Substitutions in a minibinder against a Mycobacteriales Hsp90 ATPase activator homologue

The starting design was an 80-residue minibinder that could not be placed with confidence on its target, the Activator of Hsp90 ATPase homologue 1/2-like C-terminal domain-containing protein from Mycobacteriales.

Target sequence: MPTTPTPTGRLSDSGAVVFSRRLPRSREQAWAAVTDPTRTARWIGPWSGDPASGTVQLTMTAEDGDPVDDMEVVTCDAPGLLVVRTGSGGWLLTMRIEGDDDEGGEAVISLEQDIADAESAASIGPGWEYYLDRLVEAEAGRDPDALRFEPDYYPGLAEYYRDLVGG

Starting binder sequence: MSEEELARAFLELLERFARSRGGDAEEFAERFMERHGMSGEEAARAFRDFMEEQGEFSFMAIMLFDAYRRLAREEERRRR

Predicted structure:
């Protein structure tokens, strides 16, 4: 029975929106879920290029036409901090991984973005909830493509995010 | 930058994205620009309504629209 997803986004002290997911993975494995191109291929798309060069290319294979975004790698401090800037939209995205190094441990992946206004939040928020749920499904060995963006994420979560940023 | 220059810069950005997607994003961007102009919150609402009317929604379209609004706000700040 499909239901509206429960949103994870909250405001940070600085007013940015922070999305989160908990994984039954070590910190190192959660880091790989975000940074290893064979892992990202399952939920958002594969990366190519060398992060040490400062730019990588993300192919967004869940989007029609497999668009490629040239992403600036601002910080890559394995296994806990990745900061990128999208070529499309110029979004500064901060991903943090906190958790246990132990086998059988847990990790929390967070994604932080400063979202300028309520109407942007009403679109961006549902988008990240969708893609982060795809990450969770992929890491659980399930099929991320079984998730449908409409209507459960959008417009289903739009008012939550409009209120969160505008309220 | 004039409104025409800002609109052209935004269109060029969207055309770059369209080439990475094939052709659908370019057509979308052109229709969006024709319908909604350059203003911030009104454009955001119109973009959402347009996407709902089309029955399609994509994260790439959100990124394109957000870039458009940032350019438009930058142009507004330059005016007297």
């Amino acid at each position: 029975m499909p239901t509206t997803p429960t949103p994870t986004g909250r405001l940070s002290d600085s007013g940015a929106v922070v999305f989160s997911r908990r994984l039954p993975r070590s910190r190192e494995q959660a880091w790989a879920a975000v940074t290893d191109p064979t892992r990202t291929a399952r939920w958002i798309g594969p990366w190519s290029g060398d992060p040490a060069s400062g730019t990588v290319q993300l192919t967004m294979t869940a989007e029609d036409g497999d668009p490629v975004d040239d992403m600036e790698v601002v910080t890559c401090d394995a296994p806990g901090l990745l900061v990128v800037r999208t070529g499309s939209g110029g979004w500064l995205l901060t991903m943090r991984i906190e958790g246990d190094d132990d086998e059988g441990g847990e990790a929390v992946i967070s994604l932080e973005q400063d979202i300028a206004d309520a109407e942007s939040a009403a679109s961006i928020g549902p988008g990240w909830e969708y893609y982060l749920d795809r990450l969770v499904e992929a890491e659980a060995g399930r099929d991320p493509d079984a998730l449908r963006f409409e209507p459960d994420y959008y417009p289903g979560l739009a008012e939550y995010y409009r209120d969160l940023v505008g309220g | 930058m004039s409104e025409e220059e800002l609109a052209r810069a935004f269109l060029e950005l969207l055309e770059r994205f369209a080439r990475s997607r094939g052709g659908d994003a370019e057509e979308f961007a052109e229709r969006f620009m024709e319908r909604h102009g350059m203003s911030g919150e009104e454009a955001a609402r119109a973009f959402r309504d347009f996407m709902e009317e089309q029955g399609e929604f994509s994260f790439m379209a959100i990124m394109l629209f957000d870039a458009y609004r940032r350019l438009a706000r930058e142009e507004e700040r330059r005016r007297r």

All structures were predicted and all outcomes scored from those predictions, with nothing confirmed by experiment. Every substitution was made in the binder, and each mutant was built from and compared with the current lead.

(1) Glu56→Tyr was predicted to boost binding greatly and became the current lead. With an aromatic ring replacing an acid in this loop, the binder took up a defined pose. Tyr56 only grazed target Asp64, so removing a negative charge near that acid may have mattered more than the ring itself.

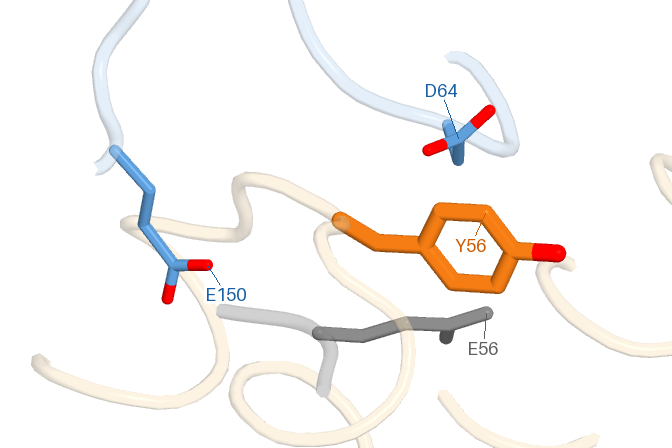
Glu56→Tyr, with the old side chain in gray, the new one in orange, and target Asp64 and Glu150 in blue. Only one of the repeated predictions is pictured each time, with dashes for its possible hydrogen bonds; some don't hold up in repeat predictions, and the text doesn't count them.

(2) Leu13→Gln/Tyr56→Phe/Ser58→Thr was far inferior by the score. Leu13 in helix 1 and loop residues Tyr56 and Ser58 had made only glancing contact with target Pro67, Asp64 and Glu63, respectively. The mutant had no reliable placement, a loss that such light contacts did not explain.

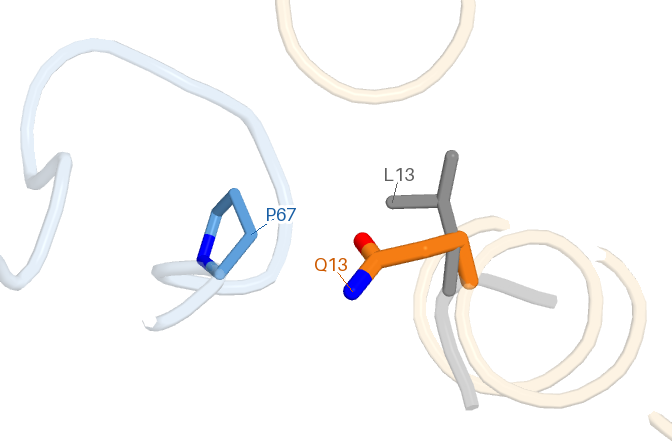
Leu13→Gln beside target Pro67.

(3) Arg16→Ala/Phe17→Leu/Leu64→Arg was predicted to impair binding severely, and its pose was uncertain. In helix 1, Arg16 had hydrogen-bonded to the backbone of target Gly65 and Asp66, and Phe17 had rested against target Asp64. Leu64 in helix 4 had lain against target Ser88. Any of the substitutions could have been responsible.

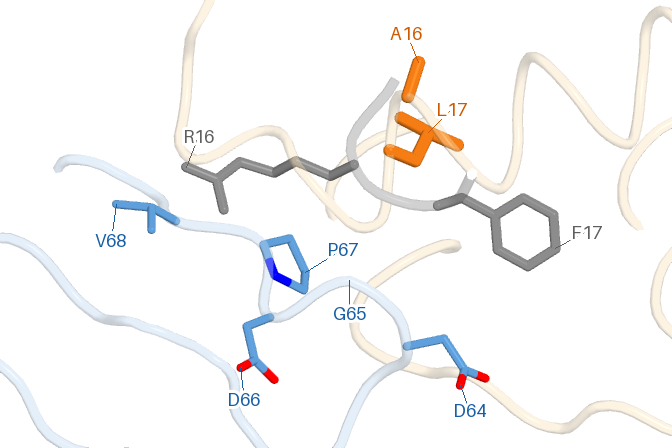
Arg16→Ala/Phe17→Leu overlaid on the earlier pose, with target Asp64, Gly65 and Asp66.

(4) Met1→Asn/Phe59→Asn/Arg70→Asp sharply diminished predicted binding and left no dependable pose. Phe59 in helix 4 had nestled among target Met60, Trp91, Ile124, Trp128 and Tyr131, a hydrophobic pocket ill suited to a small polar amide. That was a plausible cause, although Met1 had also touched target Ser88, and Arg70 had hydrogen-bonded to the backbone of target Gly89.

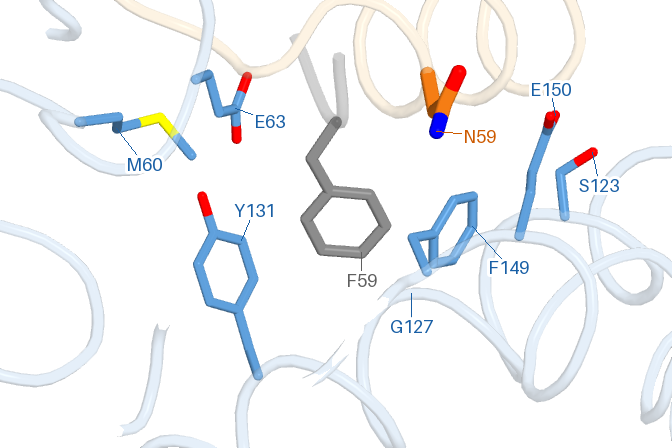
Phe59→Asn overlaid on the earlier pose, with target Met60, Glu63, Gly127 and Tyr131.

(5) Arg21→Pro/Phe65→Glu was far superior by the score, and both substitutions joined Tyr56 in the current lead. Loop position 21 traded a salt bridge with target Asp64 for packing against target Val68. In helix 4, position 65 exchanged contact with target Glu119 for a hydrogen bond to target Ser123. The pose shifted: binder Arg16 left target Gly65, while the backbones of binder Gly22 and Gly23 gained hydrogen bonds to target Asp69 and Ser88. Proline may have stiffened the loop in a useful shape, but neither substitution was tested alone.

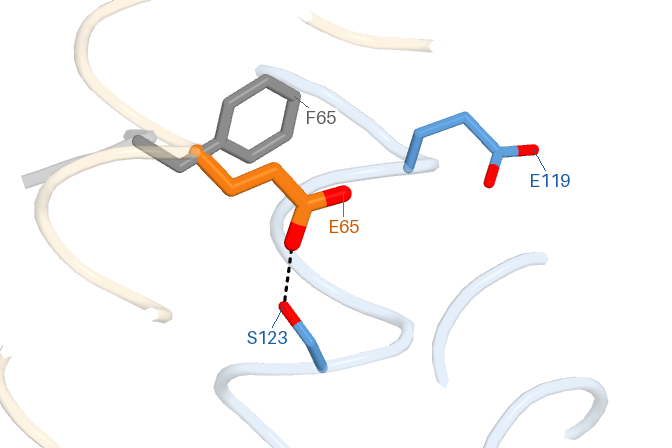
Phe65→Glu with target Glu119 and Ser123.

(6) Arg73→His left predicted binding about the same and was not kept. This helix 4 position had formed a salt bridge with target Asp117. Histidine hydrogen-bonded to and lay against the same residue, apparently an even exchange.

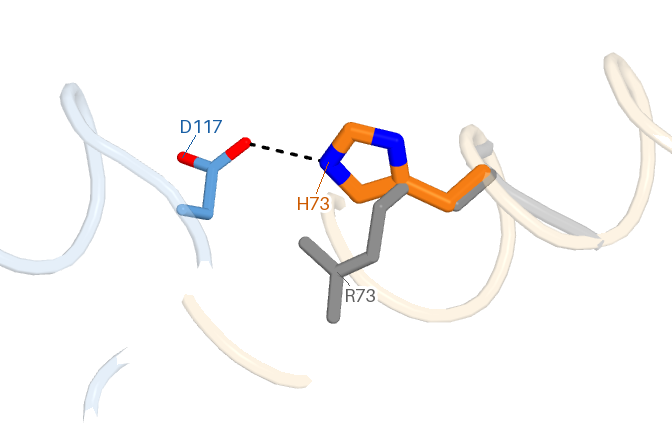
Arg73→His beside target Asp117.

(7) Arg48→Glu was predicted to diminish binding greatly. From helix 3, arginine had made a salt bridge with target Glu119 and hydrogen bonds to that residue's backbone and to target Tyr154, despite lying near target Arg162. Glutamate lost these bonds and set one acid beside another at Glu119, which probably explained the decline.

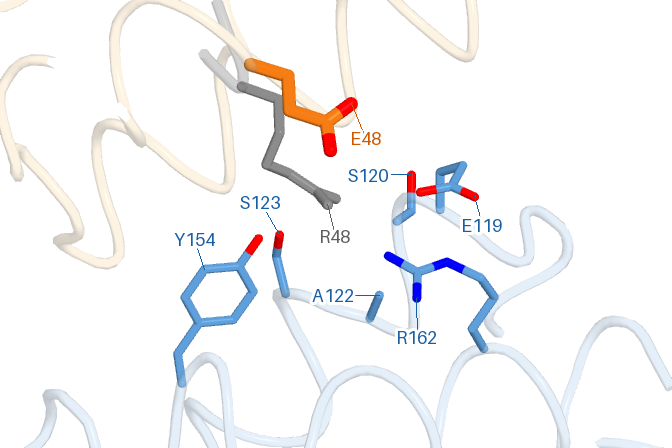
Arg48→Glu with target Glu119, Tyr154 and Arg162.

(8) Ala18→Tyr scored about level with the current lead, which stayed unchanged. Alanine in helix 1 had only brushed target Pro67 and Val68. The larger ring settled against Pro67, with no evident benefit.

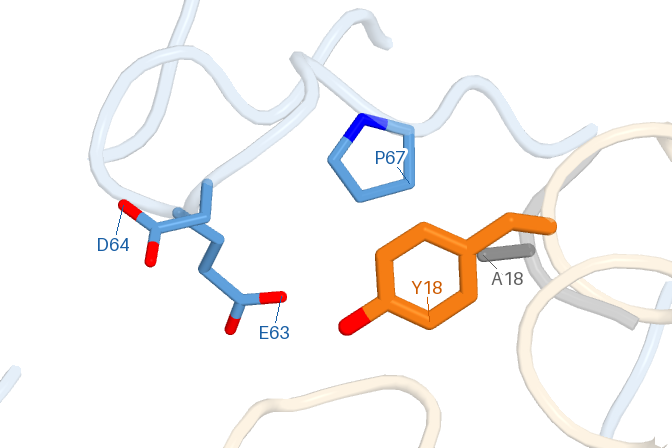
Ala18→Tyr near target Glu63, Asp64 and Pro67.

(9) Phe57→Tyr/Arg69→Ala proved far inferior by the score. Loop residue 57 still lay against target Phe149, Glu150 and Tyr154. In helix 4, Arg69 had spanned target Asp117, Glu119 and Ser120, whereas alanine reached only Asp117. Binder Arg48 also lost its hydrogen bonds to target Tyr154 and the Glu119 backbone.

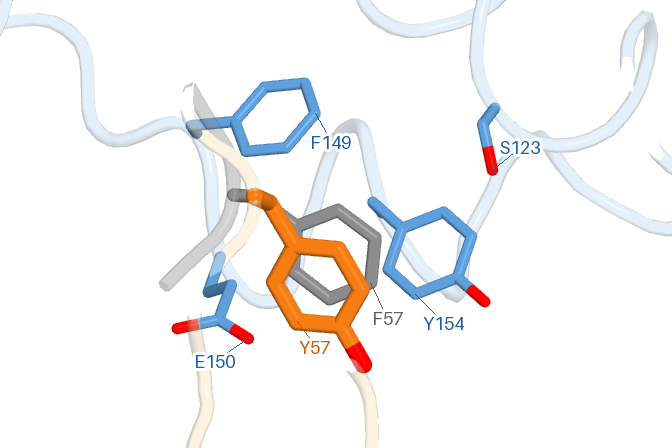
Phe57→Tyr with target Phe149, Glu150 and Tyr154.

(10) Arg69→Ala alone was predicted to impair binding, though less than the preceding pair. Alanine again touched only target Asp117, and binder Arg48 lost the same hydrogen bonds, suggesting that a large side chain at 69 supported this region. The comparison implied an added cost from the Tyr57 hydroxyl, which that residue's unchanged contacts did not explain.

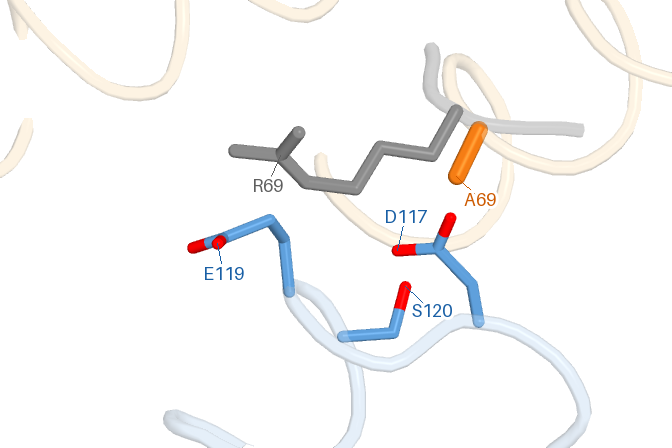
Arg69→Ala with target Asp117, Glu119 and Ser120.

(11) With Arg48→Tyr/Arg69→Asp, predicted binding was greatly diminished. Tyr48 kept a hydrogen bond to target Tyr154 but lost the salt bridge and backbone bond to target Glu119. The binder's new Asp69 hydrogen-bonded to target Ser120, yet brought negative charge close to target Asp117. Both substitutions removed positive charge facing an acidic patch, so both may have contributed.

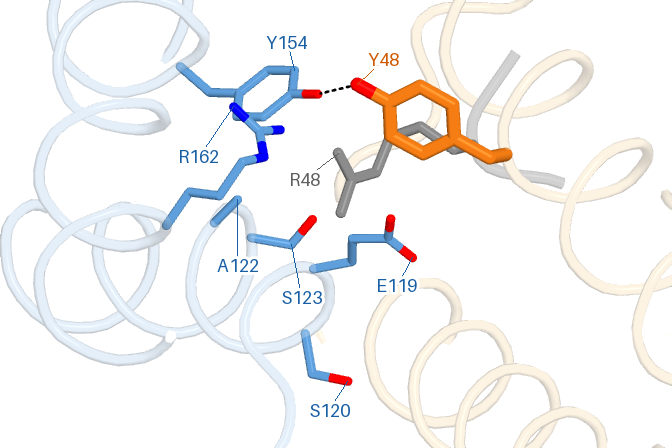
Arg48→Tyr with target Glu119, Tyr154 and Arg162.

(12) Ile62→Phe made no clear difference to the score and was not adopted. This helix 4 residue kept its packing against target Trp91, Ser123 and Ile124 and now also reached target Phe149. The site appeared to accept a larger hydrophobic group without rewarding it.

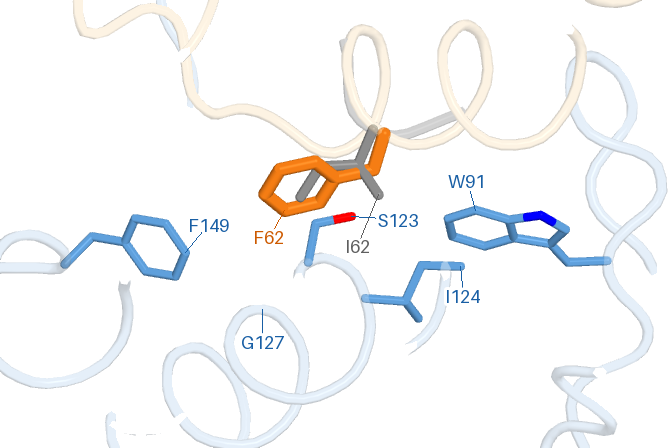
Ile62→Phe among target Trp91, Ser123, Ile124 and Phe149.

(13) Asp66→Pro was predicted to impair binding severely. The aspartate had hydrogen-bonded to target Trp91 and Ser120, and the mutant could no longer be placed reliably. Proline could not supply those side-chain bonds and, lacking a backbone amide hydrogen, may also have distorted helix 4.

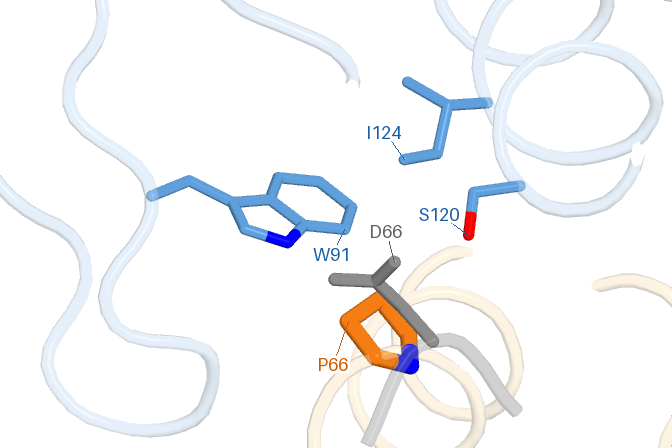
Asp66→Pro with target Trp91, Ser120 and Ile124.

(14) Asp66→Ser was also far inferior by the score, although it retained a pose. Serine touched target Trp91 but hydrogen-bonded to neither it nor target Ser120. Since this milder substitution was costly too, the position probably needed the reach and acceptor oxygens of the carboxylate.

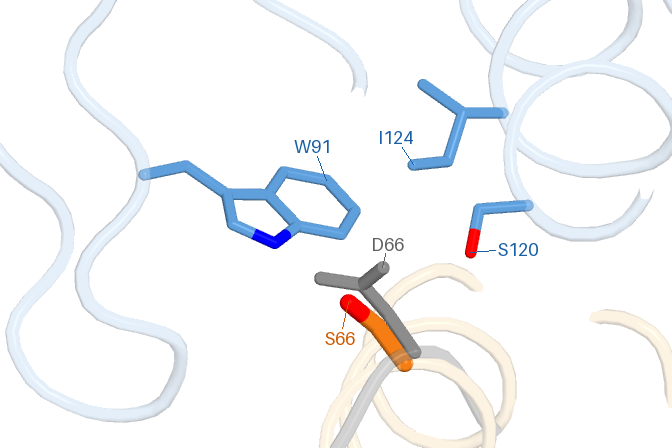
Asp66→Ser with target Trp91, Ser120 and Ile124.

(15) Gly22→Tyr/Ile62→Asn was predicted to diminish binding. Loop position 22 gave up its backbone hydrogen bond to target Asp69 and leaned on target Asp70 instead. Asn62 kept the neighbors of isoleucine and added a hydrogen bond to target Ser123, but placed a polar amide against target Trp91 and Ile124. Either change could have outweighed the new bond.

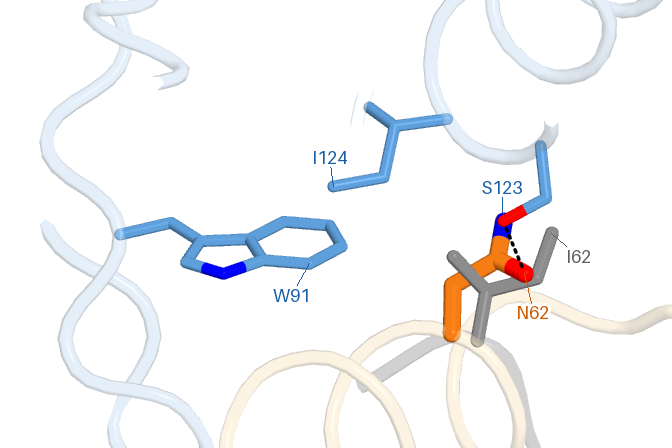
Ile62→Asn among target Trp91, Ser123 and Ile124.

(16) Gly22→Gln/Ala25→Tyr greatly impaired predicted binding. Gln22 touched and hydrogen-bonded to target Asp70, while Tyr25 in helix 2 kept its backbone pairing with target Ser88 and added packing there. As in the previous mutant, the backbone bond to target Asp69 disappeared. The loop may have depended on the flexibility of glycine, although Gly22 was never replaced alone.

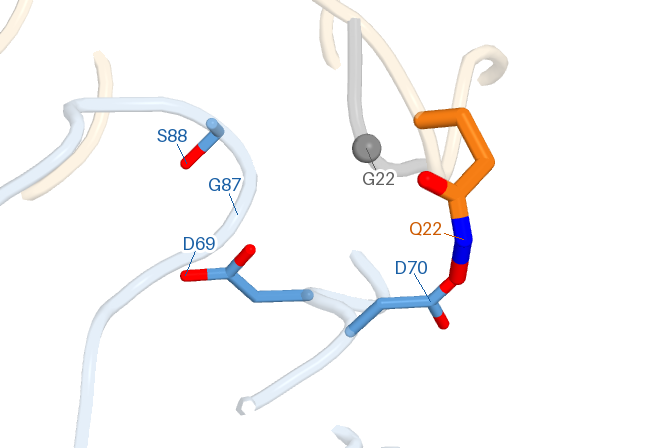
Gly22→Gln near target Asp69, Asp70 and Ser88.

(17) Asp24→Ser/Met60→Lys/Arg69→Trp was predicted to improve binding and became the current lead. Loop position 24 only skimmed target Ser88, before and after. In helix 4, binder Met60 had rested on target Pro67, whereas Lys60 lay along the target's own Met60 and hydrogen-bonded to target Ser88 and the backbone of target Val68. Trp69 covered target Asp117 and Glu119, preserving more of the arginine's contact than alanine had. Binder Ala18 and Ser20 gained backbone hydrogen bonds to target Val68 and Ser88, though binder Arg48 lost its bond to target Tyr154. The richer bonding may have driven the gain, but no single substitution could be credited.

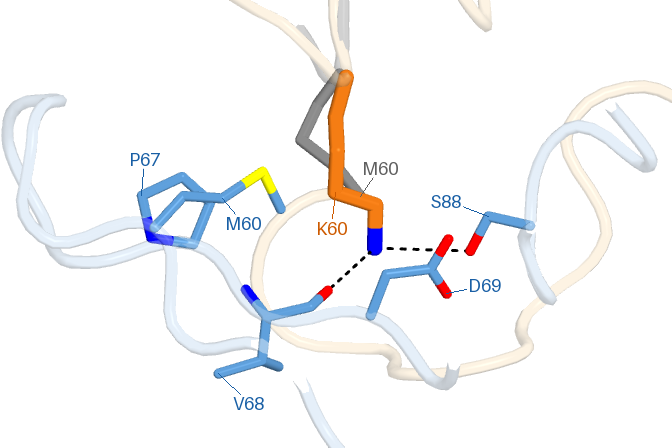
Binder Met60→Lys with target Met60, Pro67, Val68 and Ser88.

Mutant 17 was the best design overall, far superior to the start by the score and with a confidently predicted interface. It carried Arg21→Pro/Asp24→Ser/Glu56→Tyr/Met60→Lys/Phe65→Glu/Arg69→Trp.

Final binder sequence: MSEEELARAFLELLERFARSPGGSAEEFAERFMERHGMSGEEAARAFRDFMEEQGYFSFKAIMLEDAYWRLAREEERRRR

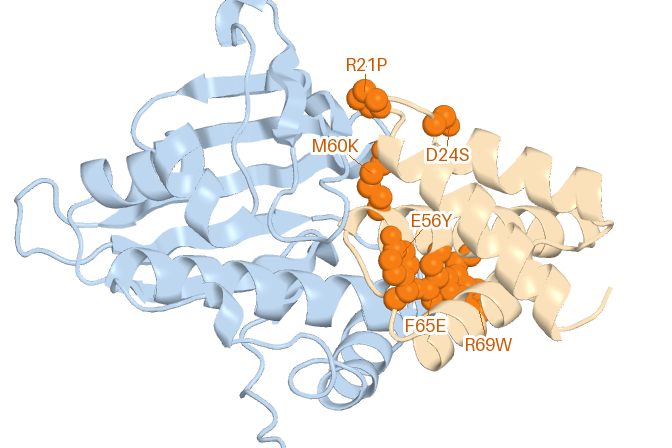
The final complex, with the target in pale blue, the binder in pale orange and side chains that differ from the start as orange spheres.

The predictions favored a binder with a hydrophobic center on helix 4. Binder Phe59 sat among target Ile44, Met60, Trp91 and Trp128, and binder Ile62 and Met63 also met Trp91, with phenylalanine tolerated at 62. Around this center, the clearest preferences were for aspartate at binder position 66, bonded to target Trp91 and Ser120, and arginine at 48, paired with target Glu119. Near target Asp117, the better designs had a large residue at 69 and either arginine or histidine at 73. Tyrosine was preferred to glutamate at 56, and phenylalanine apparently to tyrosine at 57.

The favored designs also used the backbone of binder residues 18 to 25 to hydrogen-bond with target Val68, Asp69 and Ser88. Binder Pro21 and Gly22 in that stretch, like the hydrogen-bonding Lys60 and Glu65, were supported only by combined substitutions. The predictions disfavored an acid at binder position 48, proline or serine at 66, and alanine at 69. With less certainty, they argued against an acid at 69, polar residues at 59 or 62, and larger residues at 22. Extra contact from a bulkier side chain, as at 18 or 62, was not enough to improve predicted binding.